Shaping a nanobody against a DUF2141 protein from Azospirillum

The target is a DUF2141 domain-containing protein from Azospirillum, and the sequence used here may be just one domain of it. Its binding site is a patch of largely nonpolar strand surface, bordered by a short helix and by loops carrying charged side chains.

Target sequence: MIAPVTLLALAAAGTASAGELRATVRNVKPNQGKVMIALFDSAEAQAAKAPRAGYFAAAVGTELVAVFPDLPAGRYGLIAFQDLDNDGELATGLFGIPAEPHGFSRSARGSFGPPKFDDYAVPVGASGVVTTEIRLVE

Starting nanobody: QVQLVESGGGLVQPGGSLRLSCVDSRSISPDFRTNWYRQAPGKERELVAALNPYGKTKYADSVKGRFTISRDNAKNTVYLQMRDLKPEDTAVYYCNLSLFSRDGSGPWGQGTQVTVSS

Folding the sequences together gives this model.
């Protein structure tokens, strides 16, 4: 009796990818509020303000690592801010410019306003761990 | 992408109660501010209640003392408990997440109808 070749079908099933993205958030103001991150899986998702995942943690040191597991292969943009007031909202300063520390994956910066999605998107493969840096700026 | 699905609306008599539910397909609502908005016919959409990641709540003056927003993380659900309902509460109720201190800045559900019959 030949063993069933269902193992080939299992391999061909193409279940969801298990990539992982780790973001090192730098220039955190220690012991002040919390760091909040939104992860977007496309430019369209970012424009629609519809994140795939979030992260929320106390700002203890000057850096922290946020882990986003179980990601399909794709490109991901991360936006972080530090909520100094602990109210869960990004404070805006004079002329609508964000007053609280914020940053984008790959530590991307825009010339006139925020960077475009393609400037901060991080490619994540079907497996394995990818790292990126988010440097907070004021 | 995250999807928000509201349920629990219906027809109720004045003075009655309803509990609305918002289920989030990605379980991200604990990390963001969750809002309940409503829109009556011919009116602008208005914020009714909000729950931020710290557990702090906000309510419109018209619903304070009657409505309660809460979260059950085990069920991945945010609730709006509505008591002492009035005809003025008749509206489509929407669940929404806020990302950046802007009302209505994140994803929206499709809404659930609440009708308070006189």

Residues are numbered sequentially along each chain, with no antibody numbering scheme. All structures and outcomes here are model predictions, and experiments could show something different. Each mutant is built on the incumbent, the best design so far, and replaces it only by doing better. At first the incumbent is the starting nanobody.

The P107R mutant is predicted to associate with the target less readily than the incumbent. The binder's Pro107, in CDR3, rests against the target's Ala50. With a long, charged arginine there, the model finds no reliable way to place the nanobody, so there are no new contacts to inspect.

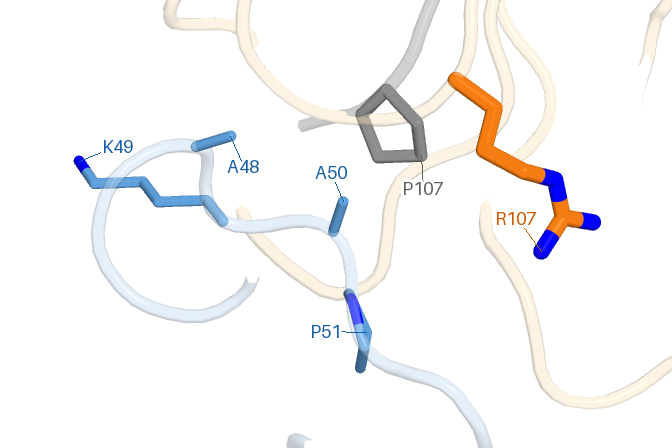
P107R near the target's Ala50 and Pro51, with the old side chain gray, the new one orange and target residues blue. Dashes in these pictures mark polar contacts in a single prediction; the description keeps to bonds found in a majority of the models.

P107E is a predicted regression from the incumbent. Glutamate also gives up the contact with target Ala50 and leaves the binding mode uncertain. Since both charges fare poorly, proline's compact nonpolar ring or its backbone stiffness is probably what matters. Pro107 stays.

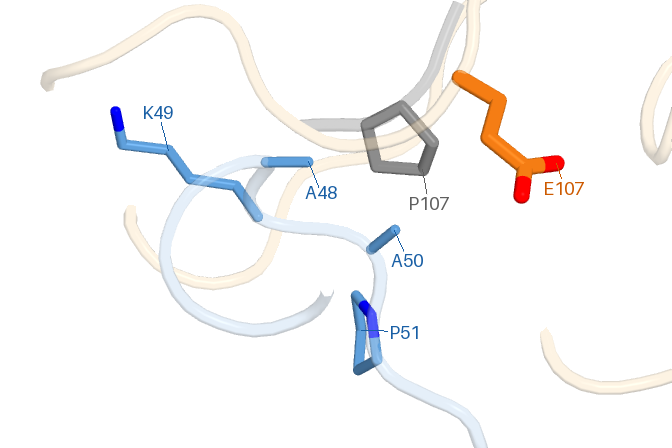
P107E beside target residues Ala48 through Pro51.

For D31T, the predicted call is better. In CDR1, threonine lies against the target's Gly54, Tyr55 and Phe56, just as aspartate did, while the binder's Asn52 loses its hydrogen bond to the backbone of target Asp87. The contacts show no obvious gain, but an uncharged side chain may suit this nonpolar stretch. This mutant becomes the incumbent.

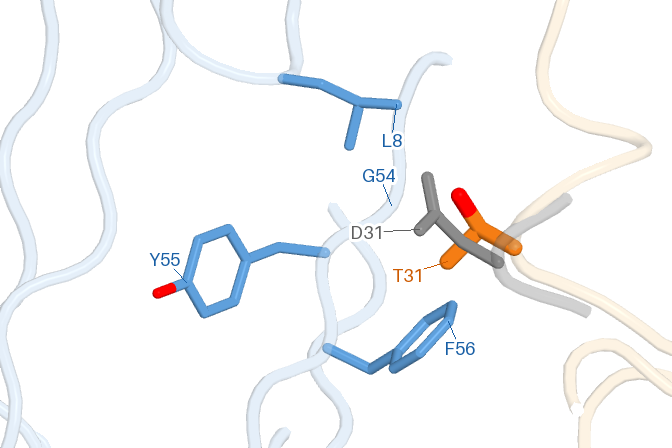
D31T with the target's Gly54, Tyr55 and Phe56.

With S98A, predicted binding stays about level with the incumbent. The binder's Ser98 only grazes target Glu89, and alanine makes no lasting contact. The hydroxyl seems to contribute little, and the substitution is not kept.

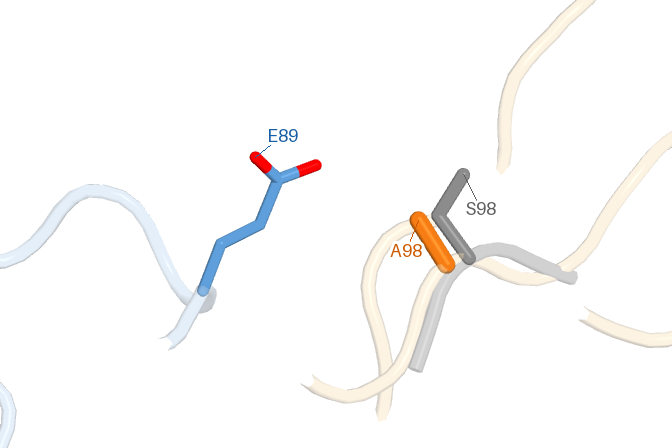
S98A and the target's Glu89.

The S27E mutant is expected to associate about as readily as the incumbent. Neither side chain at this CDR1 position holds on to the target. Elsewhere, binder Asn52 regains its hydrogen bond and binder Ser105 settles against target Lys49, without a net benefit.

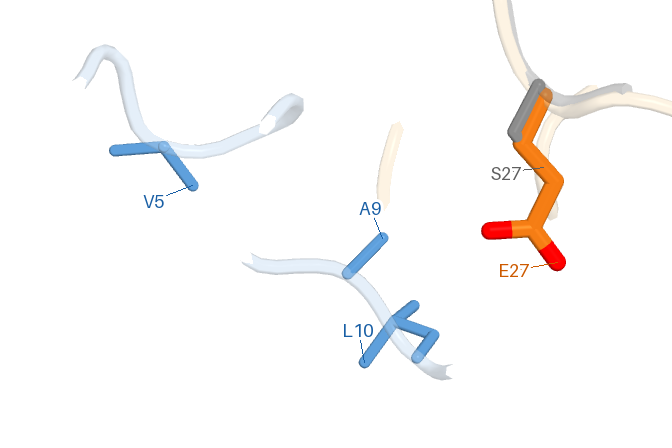
S27E with the target's Val5, Ala9 and Leu10.

F32R/R102S is a computed step back from the incumbent. The binder's Phe32, in CDR1, covers target Ala38, Pro51 and Gly54, whereas arginine keeps only Pro51. In CDR3, serine gives up Arg102's salt bridge to target Asp87 and hardly reaches Glu89. Lost nonpolar packing and lost charge pairing could each be responsible, and this mutant cannot separate them.

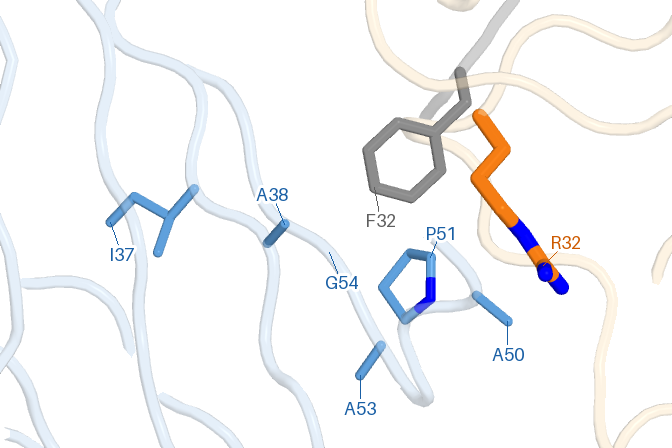
F32R among the target's Ala38, Pro51 and Gly54.

For Y54H/G106D, the modelled verdict is far worse. The binder's Tyr54, in CDR2, nestles among target Lys34, Met36, Phe56, Asn86 and Gly88 and hydrogen-bonds to Asp83, while its Gly106 only skims Ala48 and Lys49. The mutant has no convincing bound arrangement. Histidine may be too short to replace tyrosine, but aspartate could also disturb CDR3 where glycine allowed flexibility.

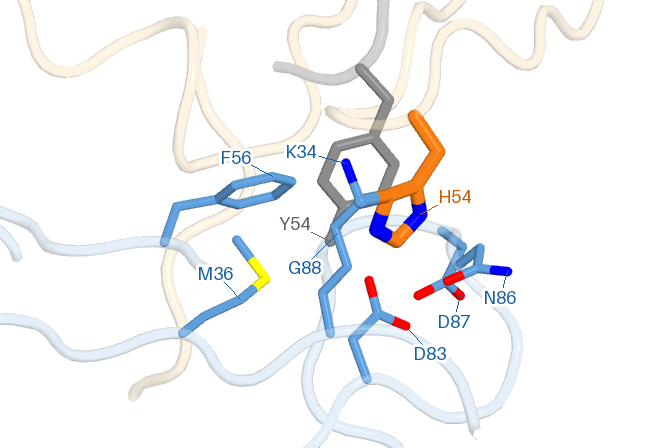
Y54H with the target's Lys34, Met36, Phe56, Asp83 and Asn86.

With R26E/S105E, predicted binding is essentially unchanged from the incumbent. The binder's Arg26, in CDR1, sits against the like-charged target Arg52, so reversing its charge looks attractive, yet glutamate makes only glancing contact. In CDR3, Glu105 loses serine's hydrogen bond to target Lys49. Neither new acid forms a salt bridge, and the incumbent stands.

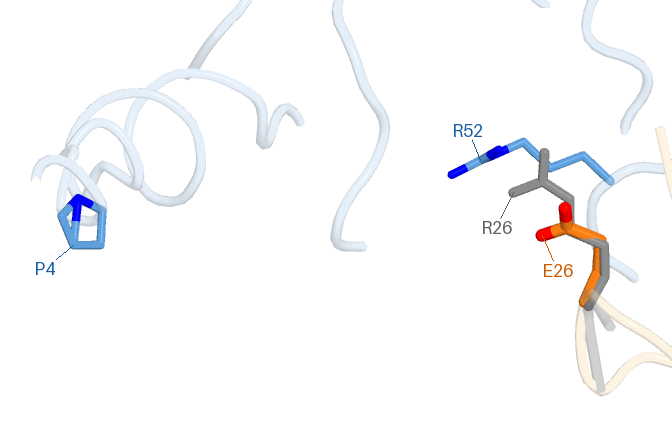
R26E near the target's Pro4 and Arg52.

The F32D mutant is predicted to associate about as readily as the incumbent. Aspartate abandons the ring's contacts with target Ala38 and Gly54 and just brushes Pro51. However, binder Ser29 now meets Pro51 and hydrogen-bonds to the Gly54 backbone, and binder Arg26 pairs with target Asp41. CDR1 appears to compensate by rearranging.

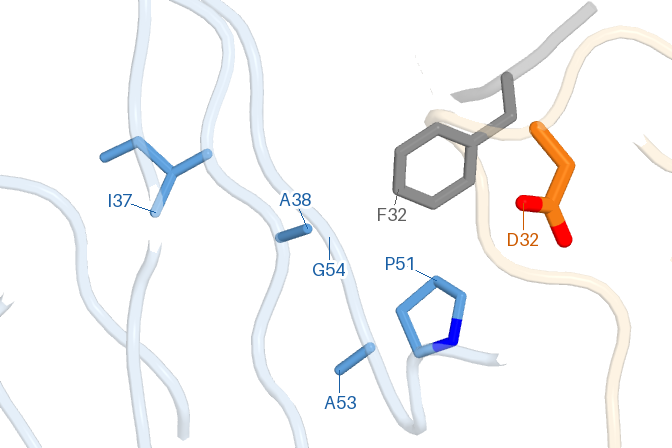
F32D with the target's Ala38, Pro51 and Gly54.

F100N is a large predicted regression from the incumbent. The binder's Phe100, in CDR3, sits against target Ala38, Phe40 and Phe81, and with asparagine the model cannot settle on a complex. A small polar amide is presumably a poor match for so hydrophobic a pocket.

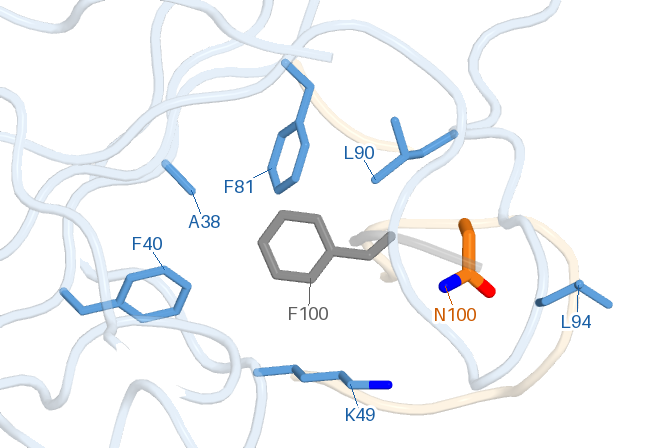
F100N facing the target's Ala38, Phe40, Phe81 and Leu90.

For F32S/L99F, the computed call is no real difference. Serine loses most of the packing at binder position 32, while Phe99 in CDR3 keeps leucine's contacts with target Phe40, Lys49 and Pro51 and adds Ala38. The nanobody shifts, bringing its Ser29 onto target Pro51 and its Pro30 onto Gly54. Gains and losses may cancel, and neither substitution is kept.

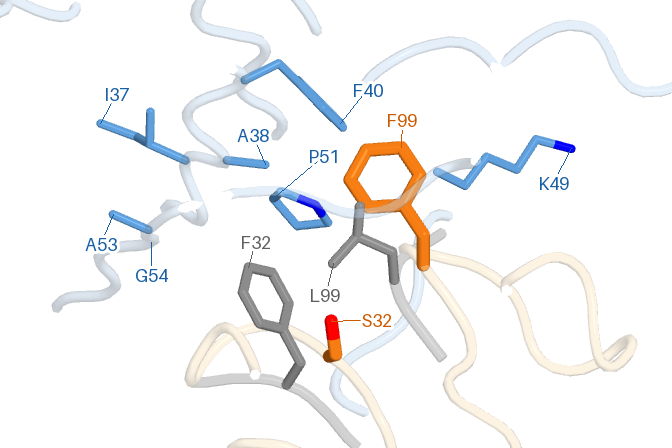
F32S/L99F with the target's Ala38, Phe40, Lys49, Pro51 and Gly54.

With F100L, predicted binding holds roughly steady against the incumbent. Leucine keeps target Phe81 and trades Ala38 and Phe40 for Leu90. Set beside asparagine, which is similar in size, it suggests that the pocket needs hydrophobic character but does not insist on a ring.

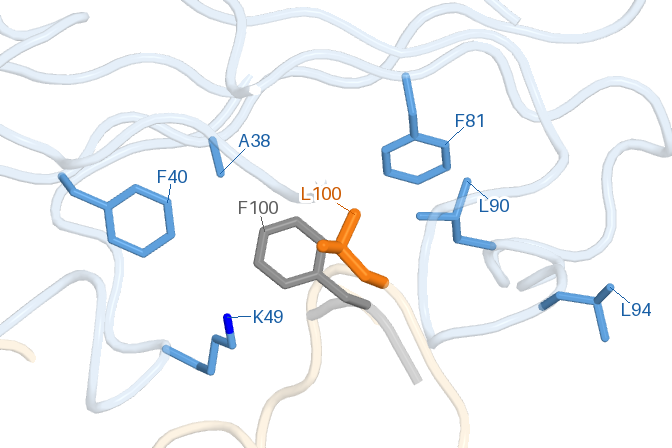
F100L with the target's Ala38, Phe40, Phe81 and Leu90.

The F32Y mutant is expected to associate far less readily than the incumbent. Adding just a hydroxyl to the ring that lies on target Ala38, Pro51 and Gly54 leaves no dependable docked structure. There may be no room for the extra length. Polarity alone is an unlikely explanation, since aspartate is tolerated.

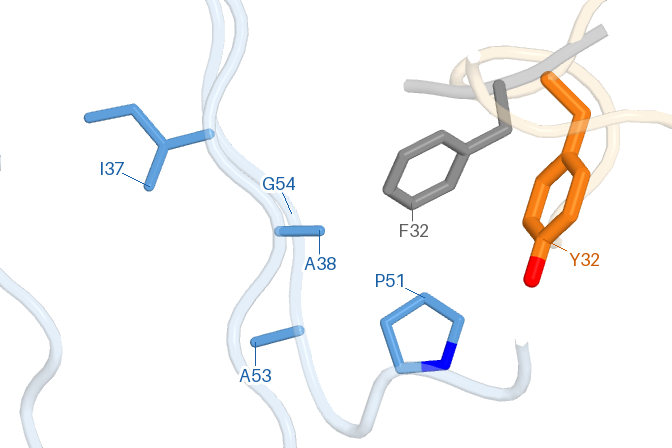
F32Y against the target's Ala38, Pro51 and Gly54.

P30M brings no appreciable predicted change from the incumbent. Proline and methionine alike make only fleeting contact with target Phe56 from this CDR1 position. A longer nonpolar side chain apparently offers little when it stays at the fringe.

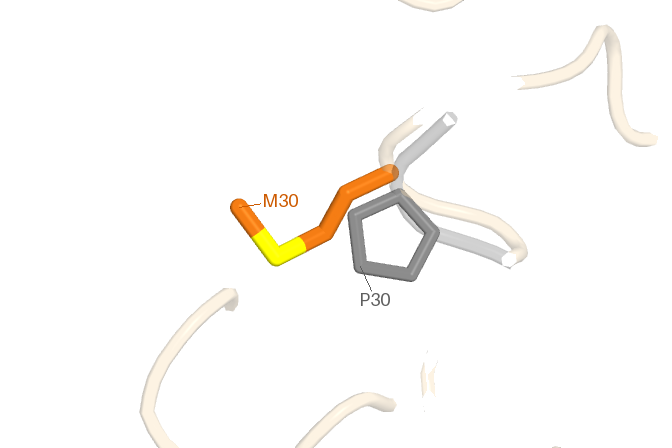
P30M, with no target residue close enough to be drawn.

For F100W, the predicted call is far better. Tryptophan retains target Ala38 and Phe81, lets go of Phe40, and spreads onto Met36, Ile37, Ile79, Glu89 and Leu90, with a backbone-to-backbone hydrogen bond to Leu90. Binder Asp103 also gains a salt bridge to target Lys49, and binder Asn52 recovers its hydrogen bond. The larger ring system probably fills the pocket more completely than phenylalanine or leucine. The new incumbent carries D31T/F100W.

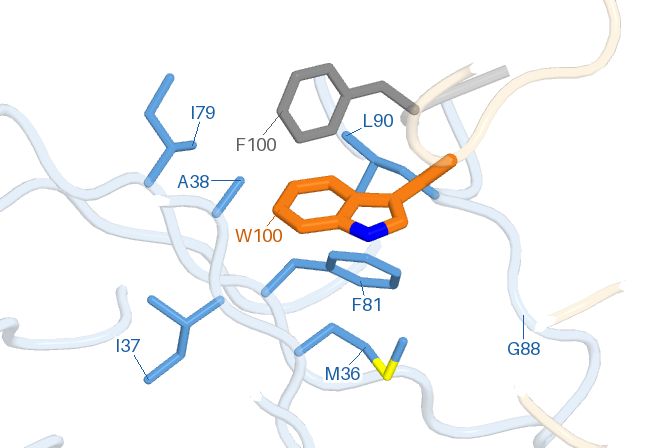
F100W among the target's Met36, Ile37, Ala38, Ile79, Phe81 and Leu90.

With F32I, predicted binding deteriorates relative to the incumbent. The binder's Phe32 now covers target Ala38, Pro51, Ala53 and Gly54, but isoleucine holds only Pro51, and binder Ile28 slips off that proline. A branched side chain may fit this surface less well than a flat ring. The same contacts are lost with the tolerated aspartate, though in an earlier background, so they do not fully explain the result.

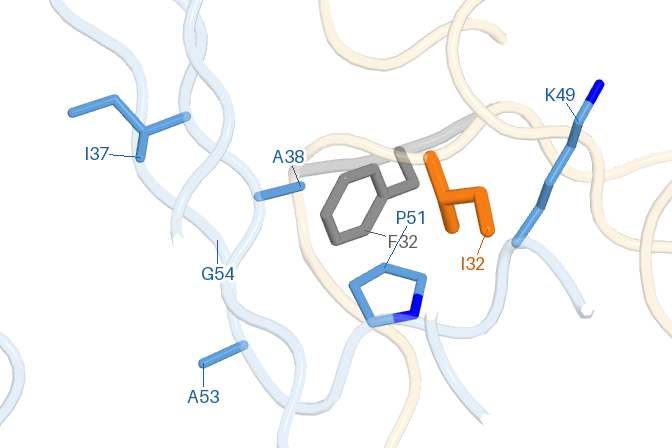
F32I with the target's Ala38, Pro51, Ala53 and Gly54.

The T31Y/K56N mutant is predicted to associate more readily than the incumbent. Threonine at this stage touches target Gly54 and Phe56, and tyrosine adds Tyr55. In CDR2, the binder's Lys56 only grazed target Asn86, and asparagine makes no persistent contact. Binder Pro53 gains target Met36, while binder Trp100 loses Ile79 and Leu90 packing. An aromatic ring along the strand is a plausible benefit, but neither substitution is tested alone. Both are carried forward.

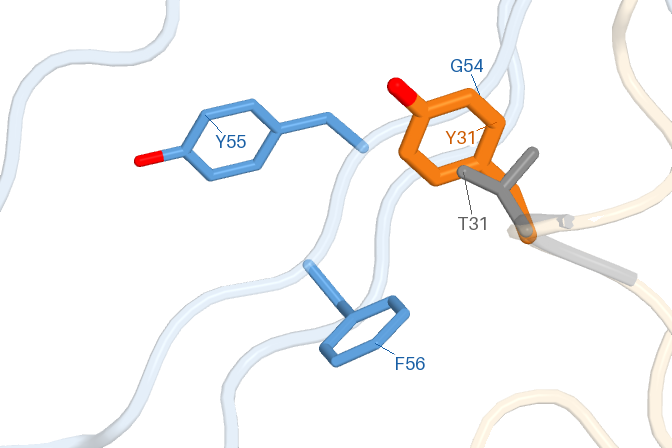
T31Y along the target's Gly54, Tyr55 and Phe56.

L99F, on its own, is a computed regression from the incumbent. As before, phenylalanine adds target Ala38 to leucine's contacts with Phe40, Lys49 and Pro51. But binder Trp100 trades target Glu89 for Ile79, and binder Asp103 loses its salt bridge to Lys49. The ring may crowd its neighbors, which would have been less of a problem alongside the smaller Ser32 and Phe100. Leu99 stays.

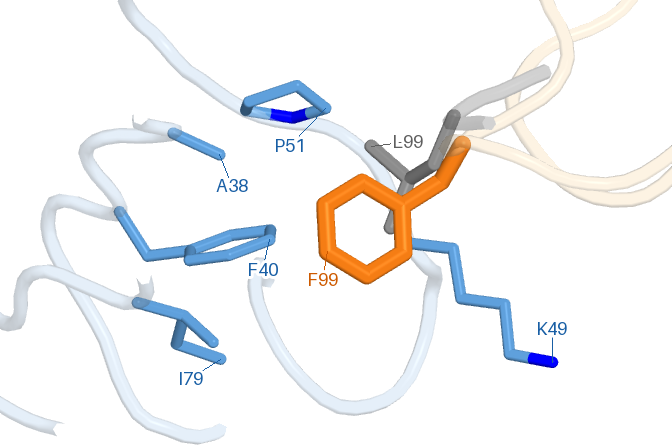
L99F with the target's Ala38, Phe40, Lys49 and Pro51.

The best design overall carries D31Y/K56N/F100W relative to the start. It is predicted to bind far better than the starting nanobody, and the model is confident about its interface.

Final nanobody: QVQLVESGGGLVQPGGSLRLSCVDSRSISPYFRTNWYRQAPGKERELVAALNPYGNTKYADSVKGRFTISRDNAKNTVYLQMRDLKPEDTAVYYCNLSLWSRDGSGPWGQGTQVTVSS

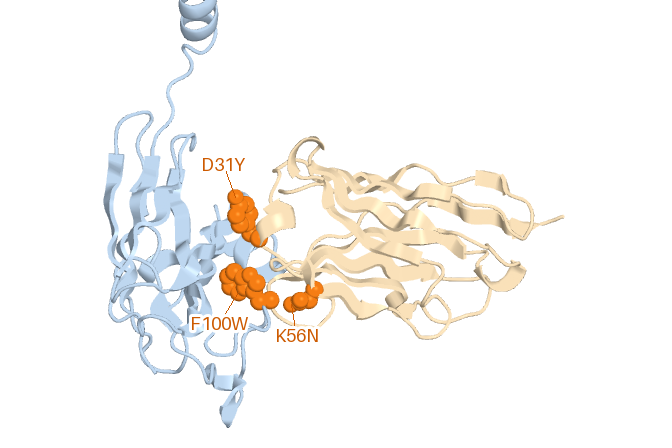
The final complex, with the target pale blue, the binder pale orange and side chains that differ from the start as orange spheres.

Above all, the predictions favor a large hydrophobic side chain at binder position 100, with tryptophan the best of those tried against target Met36, Ile37, Ala38 and Phe81. Beside it they favor leucine at 99 and phenylalanine at 32, both on target Pro51. Small polar residues can pass at 32, apparently when CDR1 adjusts, but bring no gain. At 31 they prefer an uncharged residue along target Gly54 to Phe56, with tyrosine in the best design, and at 107 proline against target Ala50.

Around this core, the modelled interface uses binder Tyr54 to hydrogen-bond with target Asp83, and binder Arg102 and Asp103 to pair with target Glu89 and Lys49, although none of these is tested in isolation. The predictions argue against asparagine at 100, either charge at 107, tyrosine or isoleucine at 32, and extra bulk at 99 beside Trp100. The substitutions tried at the fringe, at 26, 27, 30, 98 and 105, offer little expected benefit.